Editing a nanobody against a DUF6922 protein

The target was a DUF6922 domain-containing protein from Candidatus Beckwithbacteria, or possibly one domain of it.

Target sequence: MIPKHLPKKFYKFFWDTPLEQLNLDTHRRYVAERLLENGNVESVVWLKKTFGKDFIIGIVKTSRSISRKTANFFHNIYNIPKEEILCFQEDFRQKHRQIWID

Starting nanobody (VHH): QVQLQESGGGLVQAGGSLRLSCAASGNNVKKYSFGWYRQAPGKERELVAGISYYGITNYADSVKGRFTISRDNAKNTVYLQMNSLKPEDTAVYYCAVHVPRRGSVGGTDLYWGQGTQVTVSS

In silico complex, binder last:
Amino acid sequence: MIPKHLPKKFYKFFWDTPLEQLNLDTHRRYVAERLLENGNVESVVWLKKTFGKDFIIGIVKTSRSISRKTANFFHNIYNIPKEEILCFQEDFRQKHRQIWID
Amino acid sequence: QVQLQESGGGLVQAGGSLRLSCAASGNNVKKYSFGWYRQAPGKERELVAGISYYGITNYADSVKGRFTISRDNAKNTVYLQMNSLKPEDTAVYYCAVHVPRRGSVGGTDLYWGQGTQVTVSS
Repeated sequence: MIPKHLPKKFYKFFWDTPLEQLNLDTHRRYVAERLLENGNVESVVWLKKTFGKDFIIGIVKTSRSISRKTANFFHNIYNIPKEEILCFQEDFRQKHRQIWID
Repeated sequence: QVQLQESGGGLVQAGGSLRLSCAASGNNVKKYSFGWYRQAPGKERELVAGISYYGITNYADSVKGRFTISRDNAKNTVYLQMNSLKPEDTAVYYCAVHVPRRGSVGGTDLYWGQGTQVTVSS
């Protein structure tokens, strides 16, 4: 069951978000990406309880918004094959580095 | 349309203090969230501290307990008090305003000041 409100103890991770417009169902990818990248252990436990492990794994595999450090951490915890994680793929890194730099 | 002007940078000995100021002008500046970011030579720009329009603050782990972000809405100014400075705090410090994108709660555009140099000698 997805709660209507983000727990107040996690508001600090969304200091730049218009919280009154945040919908945990509609914006679940945004919430997950922010907490995986910037949250703490308690917020990751909450994510797993709220949305499930498979949702987290899916975010880690496909997110363009998490760092390689974060992706590596969850690769190790959930045994996600590195070849399935977008931000570890050599072609993705080269294309984004070239486009971003240029 | 927001304009930002940083000040307060300089050279300081390790263990010292500096206070950075970011004067903001433009429409709705009181309703936006602000961040202080820094960029050391050869590194990517990173968030140091953020403050929401409703007063919630956030800090990078490397500065917690040493740095304090605050805002004075009467003066449209955001401050970064930096205490117990270390050589690794040496960087150009940037103020940024976070402006929500139309039609998206999860996306913001950042508008940057020109930066102010902070150098901490050992």

The site on the target comprised Tyr11, Lys12, Phe13, Gln21 and Tyr30 in helices, and Trp15, Asp16, Thr17, Pro18, Leu22 and His27 in loops. Residues were numbered sequentially along each chain, not by an antibody scheme. All structures and outcomes came from computation, and none was measured experimentally. Each round edited the best design so far, called the reference. The first reference was the starting nanobody, which could not be placed reliably on the target.

Round 1. The CDR2 edits G50S and S52D reduced predicted binding. They added a hydroxyl and a negative charge, but neither design had a dependable pose, so no contact could explain the decline. The starting design remained the reference.

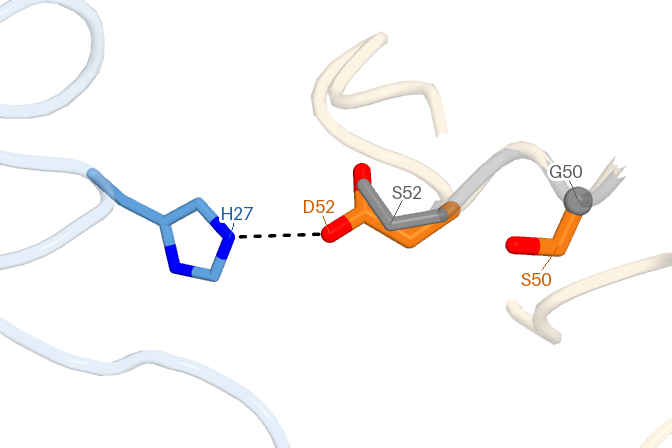
G50S and S52D near target His27, with the old binder laid onto the new pose, old side chains in gray, new ones in orange and target residues in blue. These views use one predicted model apiece and draw its polar contacts as dashes; the description keeps to bonds found in a majority of the models.

Round 2. With H98R and G106F in CDR3, predicted affinity fell. Both positions became bulkier and the binder's placement stayed uncertain, leaving no way to tell which edit was responsible. Neither was kept.

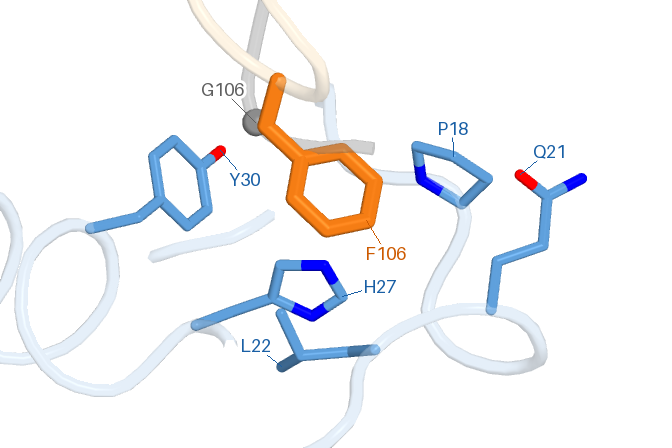
G106F with target Pro18, Gln21, Leu22, His27 and Tyr30.

Round 3. T108N in CDR3 improved predicted binding and was carried forward. A credible pose emerged, in which binder Asn108 hydrogen-bonded to the backbone of target Asp16. The asparagine amide reaches farther than the threonine hydroxyl, which may have let it anchor CDR3 to this target loop.

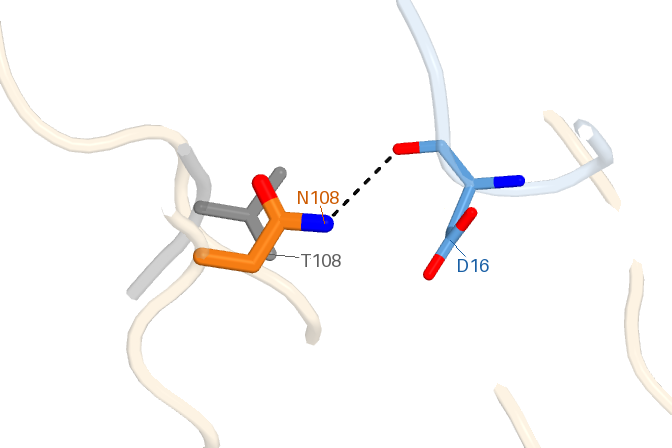
T108N beside target Asp16.

Round 4. G35D in CDR1 and I51E in CDR2 sharply decreased predicted affinity and were dropped. Binder Gly35 and Ile51 had only grazed target Trp15, and the variant had no reliable pose. Carboxylates were probably costly to bury near the indole ring or within the nanobody's own fold.

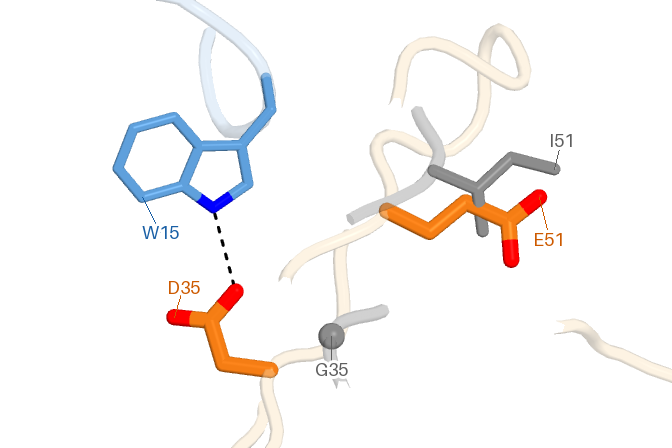
G35D and I51E near target Trp15.

Round 5. After T57A in CDR2 and V105I in CDR3, predicted affinity rose, and the variant became the reference. Binder Val105 had rested against target Gln21, His27 and Tyr30; Ile105 also reached Thr17, Pro18 and Leu22. Binder position 57 brushed target Lys12 before and after. Elsewhere, binder Pro100 gained packing against target Pro18, binder Lys64 no longer lay near the like charge of target Lys12, and binder Tyr54 lost a hydrogen bond to the target's Thr17 backbone. Fuller packing by isoleucine's extra carbon was a plausible cause, although neither edit was tested alone.

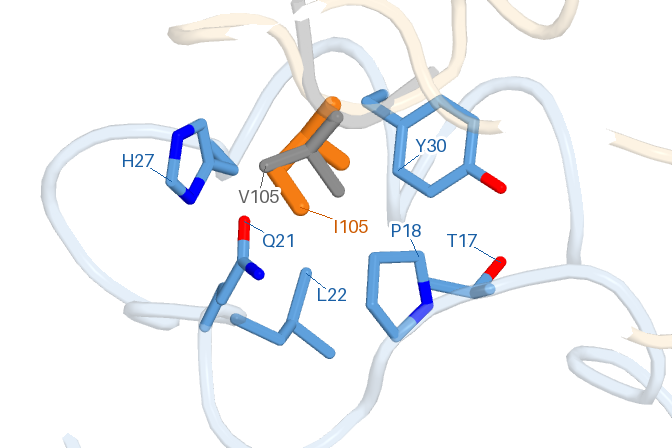
V105I among target Thr17, Pro18, Gln21, Leu22, His27 and Tyr30.

Round 6. N58D in CDR2 left predicted binding essentially unchanged, so the reference stood. Binder Asn58 had lain against target Trp15, whereas Asp58 lay against target Lys12. Any benefit of bringing an acid near the lysine may have been offset by the lost packing.

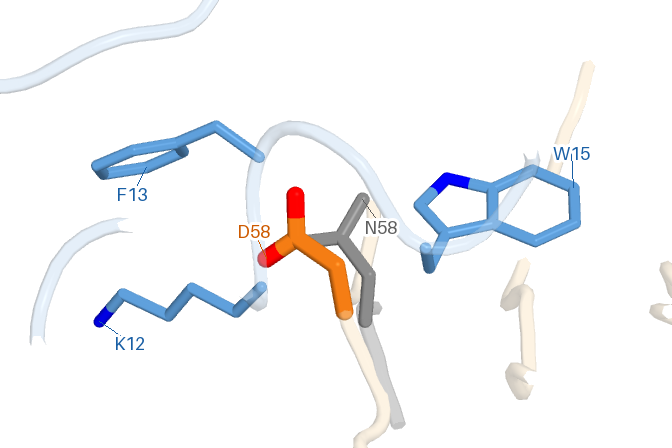
N58D with target Lys12, Phe13 and Trp15.

Round 7. Combining S33T in CDR1 with Y53F in CDR2 greatly reduced predicted binding. Binder Ser33 had contacted target Trp15 and Asp16 and hydrogen-bonded to the Trp15 backbone. Binder Tyr53 had packed against target Pro18, with hydrogen bonds to Glu20 and the Leu19 backbone. The variant could not be placed with confidence and was discarded. Crowding by threonine's methyl group or loss of the tyrosine hydroxyl might have contributed.

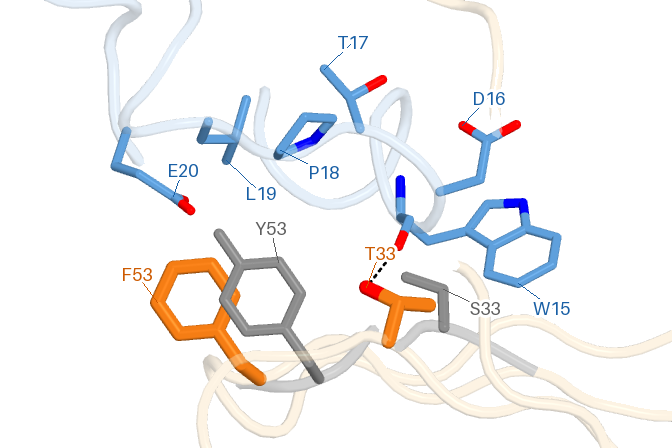
S33T and Y53F along the target segment from Trp15 to Glu20.

Round 8. The single CDR3 edit H98N made predicted affinity fall steeply and was not kept. Binder His98 had sat against target Trp15 and Asp16, and with asparagine the pose became uncertain. The smaller amide probably could not replace the flat packing surface of the imidazole ring.

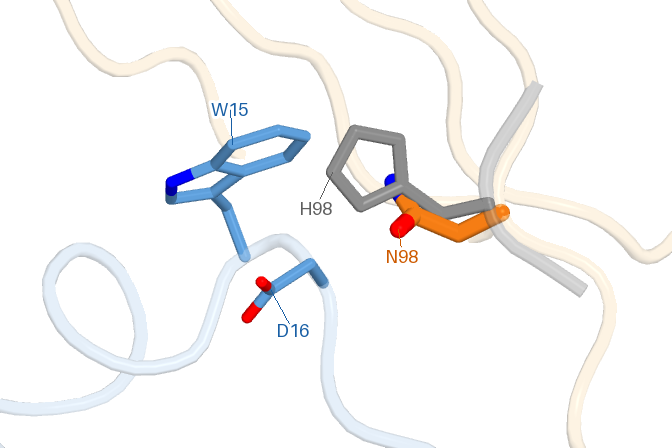
H98N near target Trp15 and Asp16, with the variant laid onto the earlier design's pose.

Round 9. S52V, Y53V and Y54W, all in CDR2, were together expected to reduce affinity severely. Binder Ser52 had contacted target Trp15, while binder Tyr54 had packed against target Leu19 and hydrogen-bonded to the Phe14 backbone. These contacts and those of binder Tyr53 gave way to an undefined pose. Removing three hydroxyls while reshaping the loop surface may have spoiled the fit, and the reference was retained.

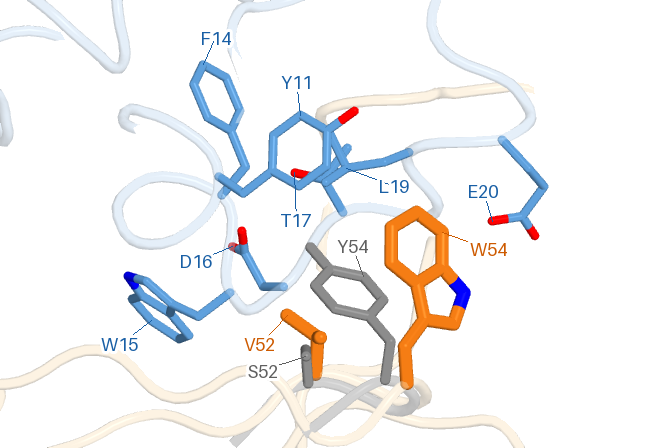
S52V and Y54W with target residues including Tyr11, Phe14, Trp15 and Leu19.

Round 10. N58D returned alongside G107R in CDR3, and predicted affinity increased. Binder position 58 again exchanged target Trp15 for Lys12, while neither Gly107 nor Arg107 of the binder held a lasting target contact. Since N58D alone had been neutral, the gain appeared to depend on G107R, although the contacts did not show why. Both edits entered the reference.

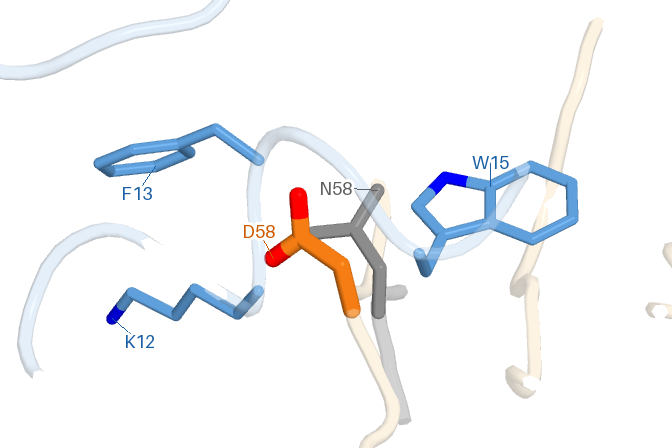
N58D beside target Lys12, Phe13 and Trp15.

Round 11. With Y54F and A57P in CDR2, predicted binding was much reduced, and both were set aside. Binder Phe54 kept the tyrosine's contact with target Leu19 and added Tyr11, binder Pro57 still skimmed target Lys12, and binder Asp58 gained packing against target Trp15. These added contacts did not account for the loss; proline may have strained the backbone.

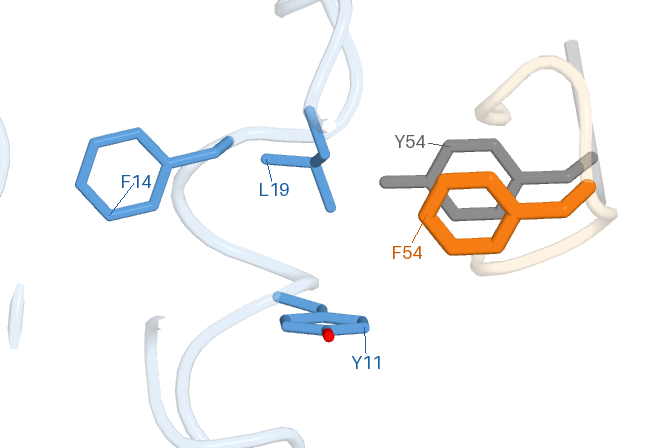
Y54F with target Tyr11, Phe14 and Leu19.

Round 12. F34Y in CDR1 left predicted affinity about level and was not adopted. Either binder residue made only marginal contact with target Trp15, so the new hydroxyl apparently offered the interface nothing.

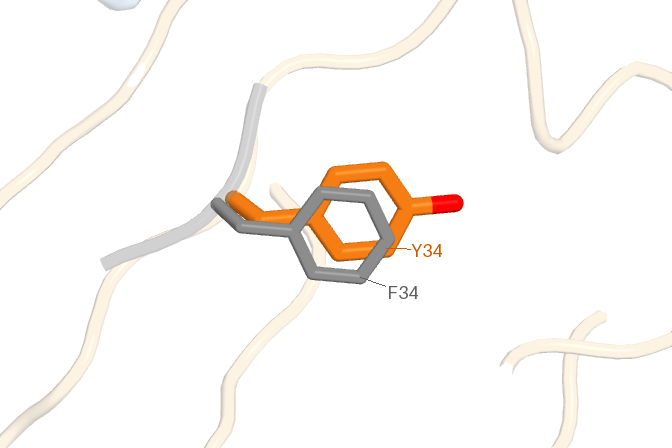
F34Y, with no target residue close enough to be drawn.

Round 13. G50L and Y53H in CDR2, together with I105P in CDR3, brought a large fall in predicted affinity. Binder Gly50 had bordered target Trp15, binder Tyr53 had engaged target Pro18 and Glu20, and binder Ile105 had covered the patch around target Leu22. No trustworthy pose remained. Leucine may have crowded the tryptophan, or proline may have bent CDR3 off its patch. The reference stayed as it was.

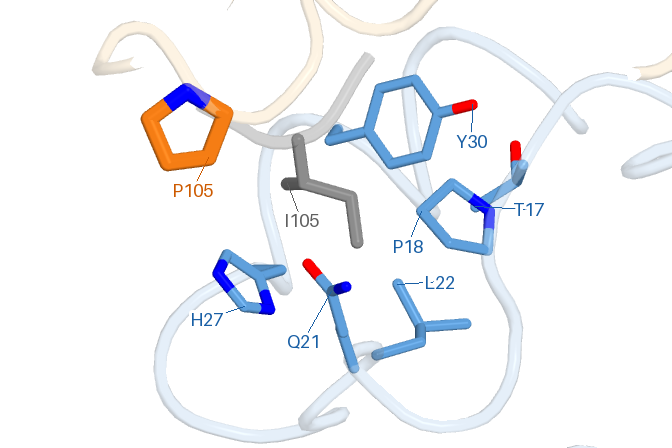
I105P with target Thr17, Pro18, Gln21, Leu22, His27 and Tyr30, the variant laid onto the earlier design's pose.

Round 14. S33A in CDR1, with Y53S and I56W in CDR2, improved predicted binding, and all were carried forward. Binder Ala33 gave up serine's hydrogen bond but packed against target Asp16 as well as Trp15. Binder Trp56 met target Tyr11, where isoleucine had met both Tyr11 and Lys12. Binder Ser53 lost the tyrosine's contacts, and binder Tyr54 and Asp58 stopped packing against target Leu19 and Lys12, respectively. A snug alanine or a broad aromatic contact may have outweighed these losses. The hydrogen bonds from binder positions 33 and 53 were evidently dispensable here, making crowding the likelier explanation for round 7.

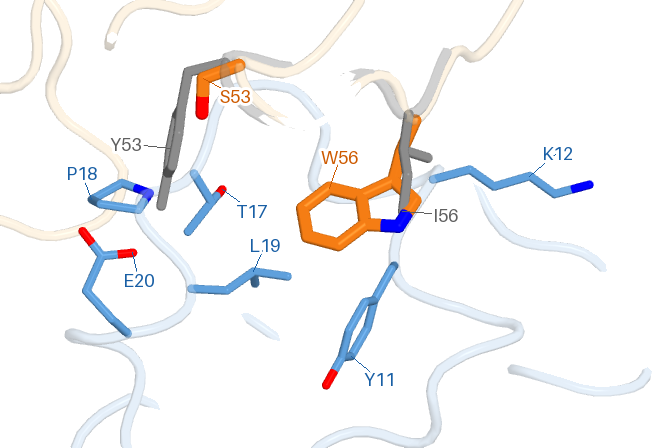
I56W and Y53S with target residues including Tyr11, Lys12, Pro18 and Glu20.

Round 15. When G35R in CDR1 accompanied the CDR2 reversion D58N, predicted affinity decreased sharply. Binder Gly35 had lightly touched target Trp15, and binder Asp58 had skirted target Lys12, Phe13, Trp15 and Asn38. The variant lacked a reliable pose and was dropped. Together with round 4, this suggested little room for a charged side chain at binder position 35, though neither round isolated it.

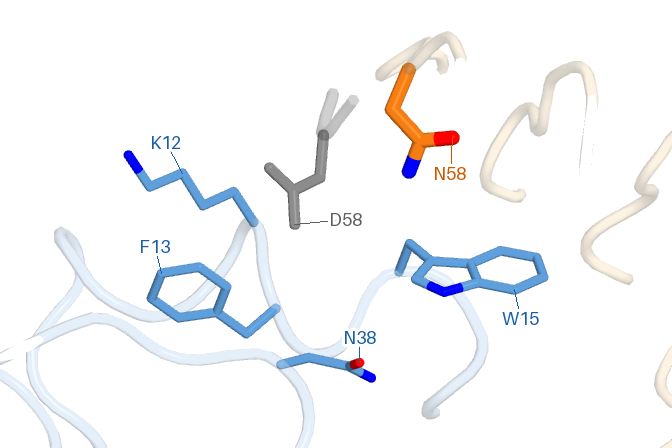
D58N near target Lys12, Phe13, Trp15 and Asn38.

Round 16. F34L, D58L and I105V, one in each CDR, strongly reduced predicted binding and were not retained. Binder Leu34 stayed at the fringe of target Trp15, and binder Leu58 settled against target Phe13 and Trp15. Binder His98 and Asn108 gained hydrogen bonds to target Asp16. However, binder Val105 lost target Thr17, Pro18 and Leu22, reversing the packing gained in round 5. That loss, or a disturbed nanobody core at position 34, may have outweighed the new contacts.

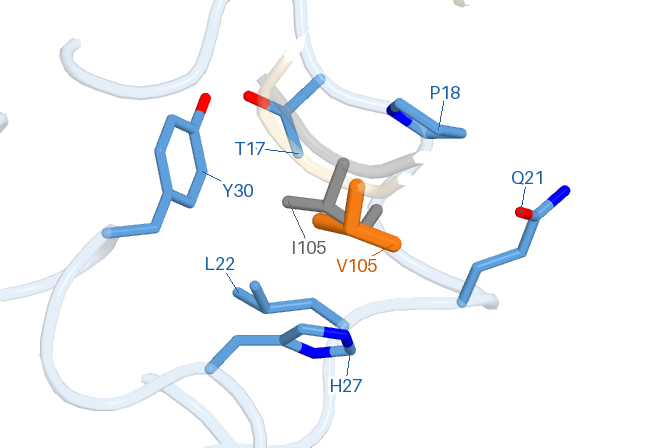
I105V among target Thr17, Pro18, Gln21, Leu22, His27 and Tyr30.

Round 17. The CDR2 pair S52L and D58G was expected to reduce affinity greatly. Binder Ser52 had fitted against target Trp15, while binder Asp58 had made only glancing contacts; afterward the pose was unresolved. Leucine may have been too large beside the indole, and glycine may have loosened the backbone. Neither edit was kept.

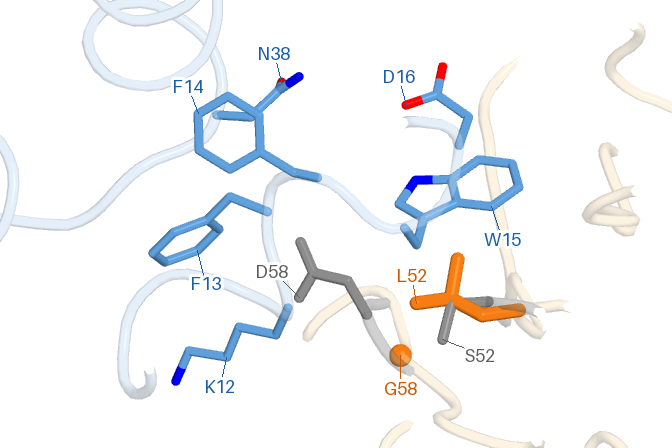
S52L and D58G with target Lys12 through Asp16 and Asn38.

Round 18. Y54E in CDR2 and S104E in CDR3 were expected to enhance affinity, and the variant became the reference. Neither position had a persistent target contact before or after, so direct interactions did not explain the gain. Longer-range electrostatics or altered loop preferences were possible causes.

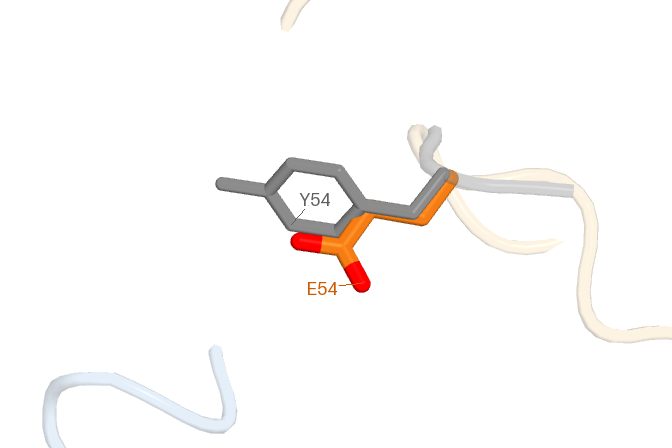
Y54E, with no target residue near enough to be shown.

Round 19. With S52D and D58L in CDR2 and I105M in CDR3, predicted affinity fell far below that of the reference, which was retained. The packing of binder Ser52 against target Trp15, the light contacts of binder Asp58 and the broad footprint of binder Ile105 gave way to an uncertain pose. A charge beside the indole, or flexible methionine in place of branched isoleucine, could have contributed.

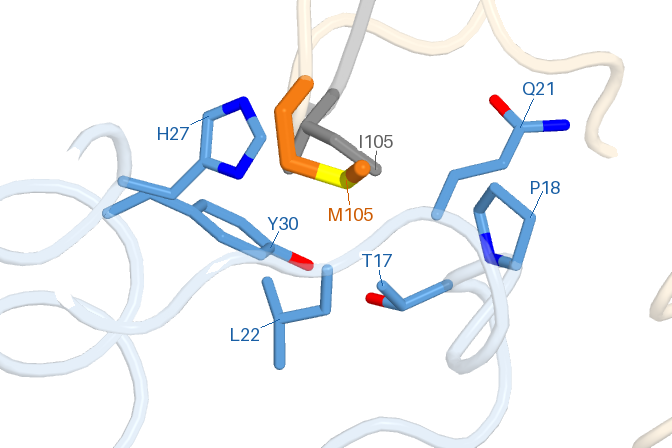
I105M with target Thr17, Pro18, Gln21, Leu22, His27 and Tyr30.

The best design overall came from round 18 and carried S33A, Y53S, Y54E, I56W, T57A, N58D, S104E, V105I, G107R and T108N. Its predicted binding was greatly improved over the start, and its interface was modelled with confidence.

Final sequence: QVQLQESGGGLVQAGGSLRLSCAASGNNVKKYAFGWYRQAPGKERELVAGISSEGWADYADSVKGRFTISRDNAKNTVYLQMNSLKPEDTAVYYCAVHVPRRGEIGRNDLYWGQGTQVTVSS

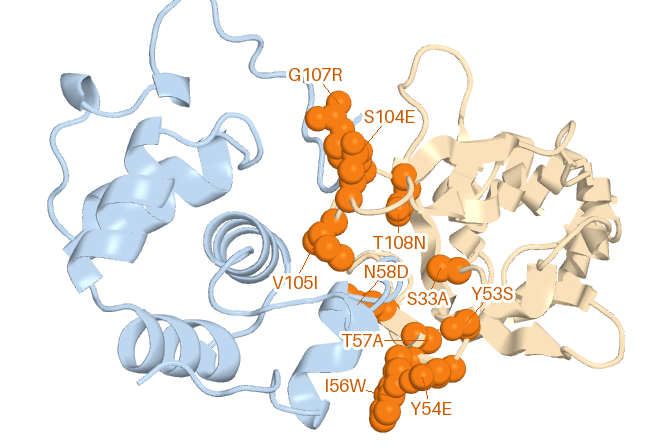
The whole final complex, with the target in pale blue, the binder in pale orange and side chains that differ from the start as orange spheres.

The predictions favored a binder that surrounded target Trp15 with small side chains at positions 33 and 52 (alanine and serine), the framework residue Leu47 and the ring of His98, which also met target Asp16. In CDR3 they favored an amide, Asn108, to hydrogen-bond with the target's Asp16 backbone, and a branched hydrophobic residue, Ile105, to span target Thr17, Pro18, Gln21, Leu22, His27 and Tyr30. Binder Pro100 against target Pro18 and the aromatic binder Trp56 against target Tyr11 completed the interface. Binder Glu54, Glu104 and Arg107 accompanied predicted gains without steady contacts.

The clearest change to avoid was shrinking binder His98 to asparagine. On the weaker evidence of combined edits, the predictions also disfavored charge at binder position 35, threonine at 33, larger or charged residues at 52, proline at 57, and valine, proline or methionine in place of Ile105.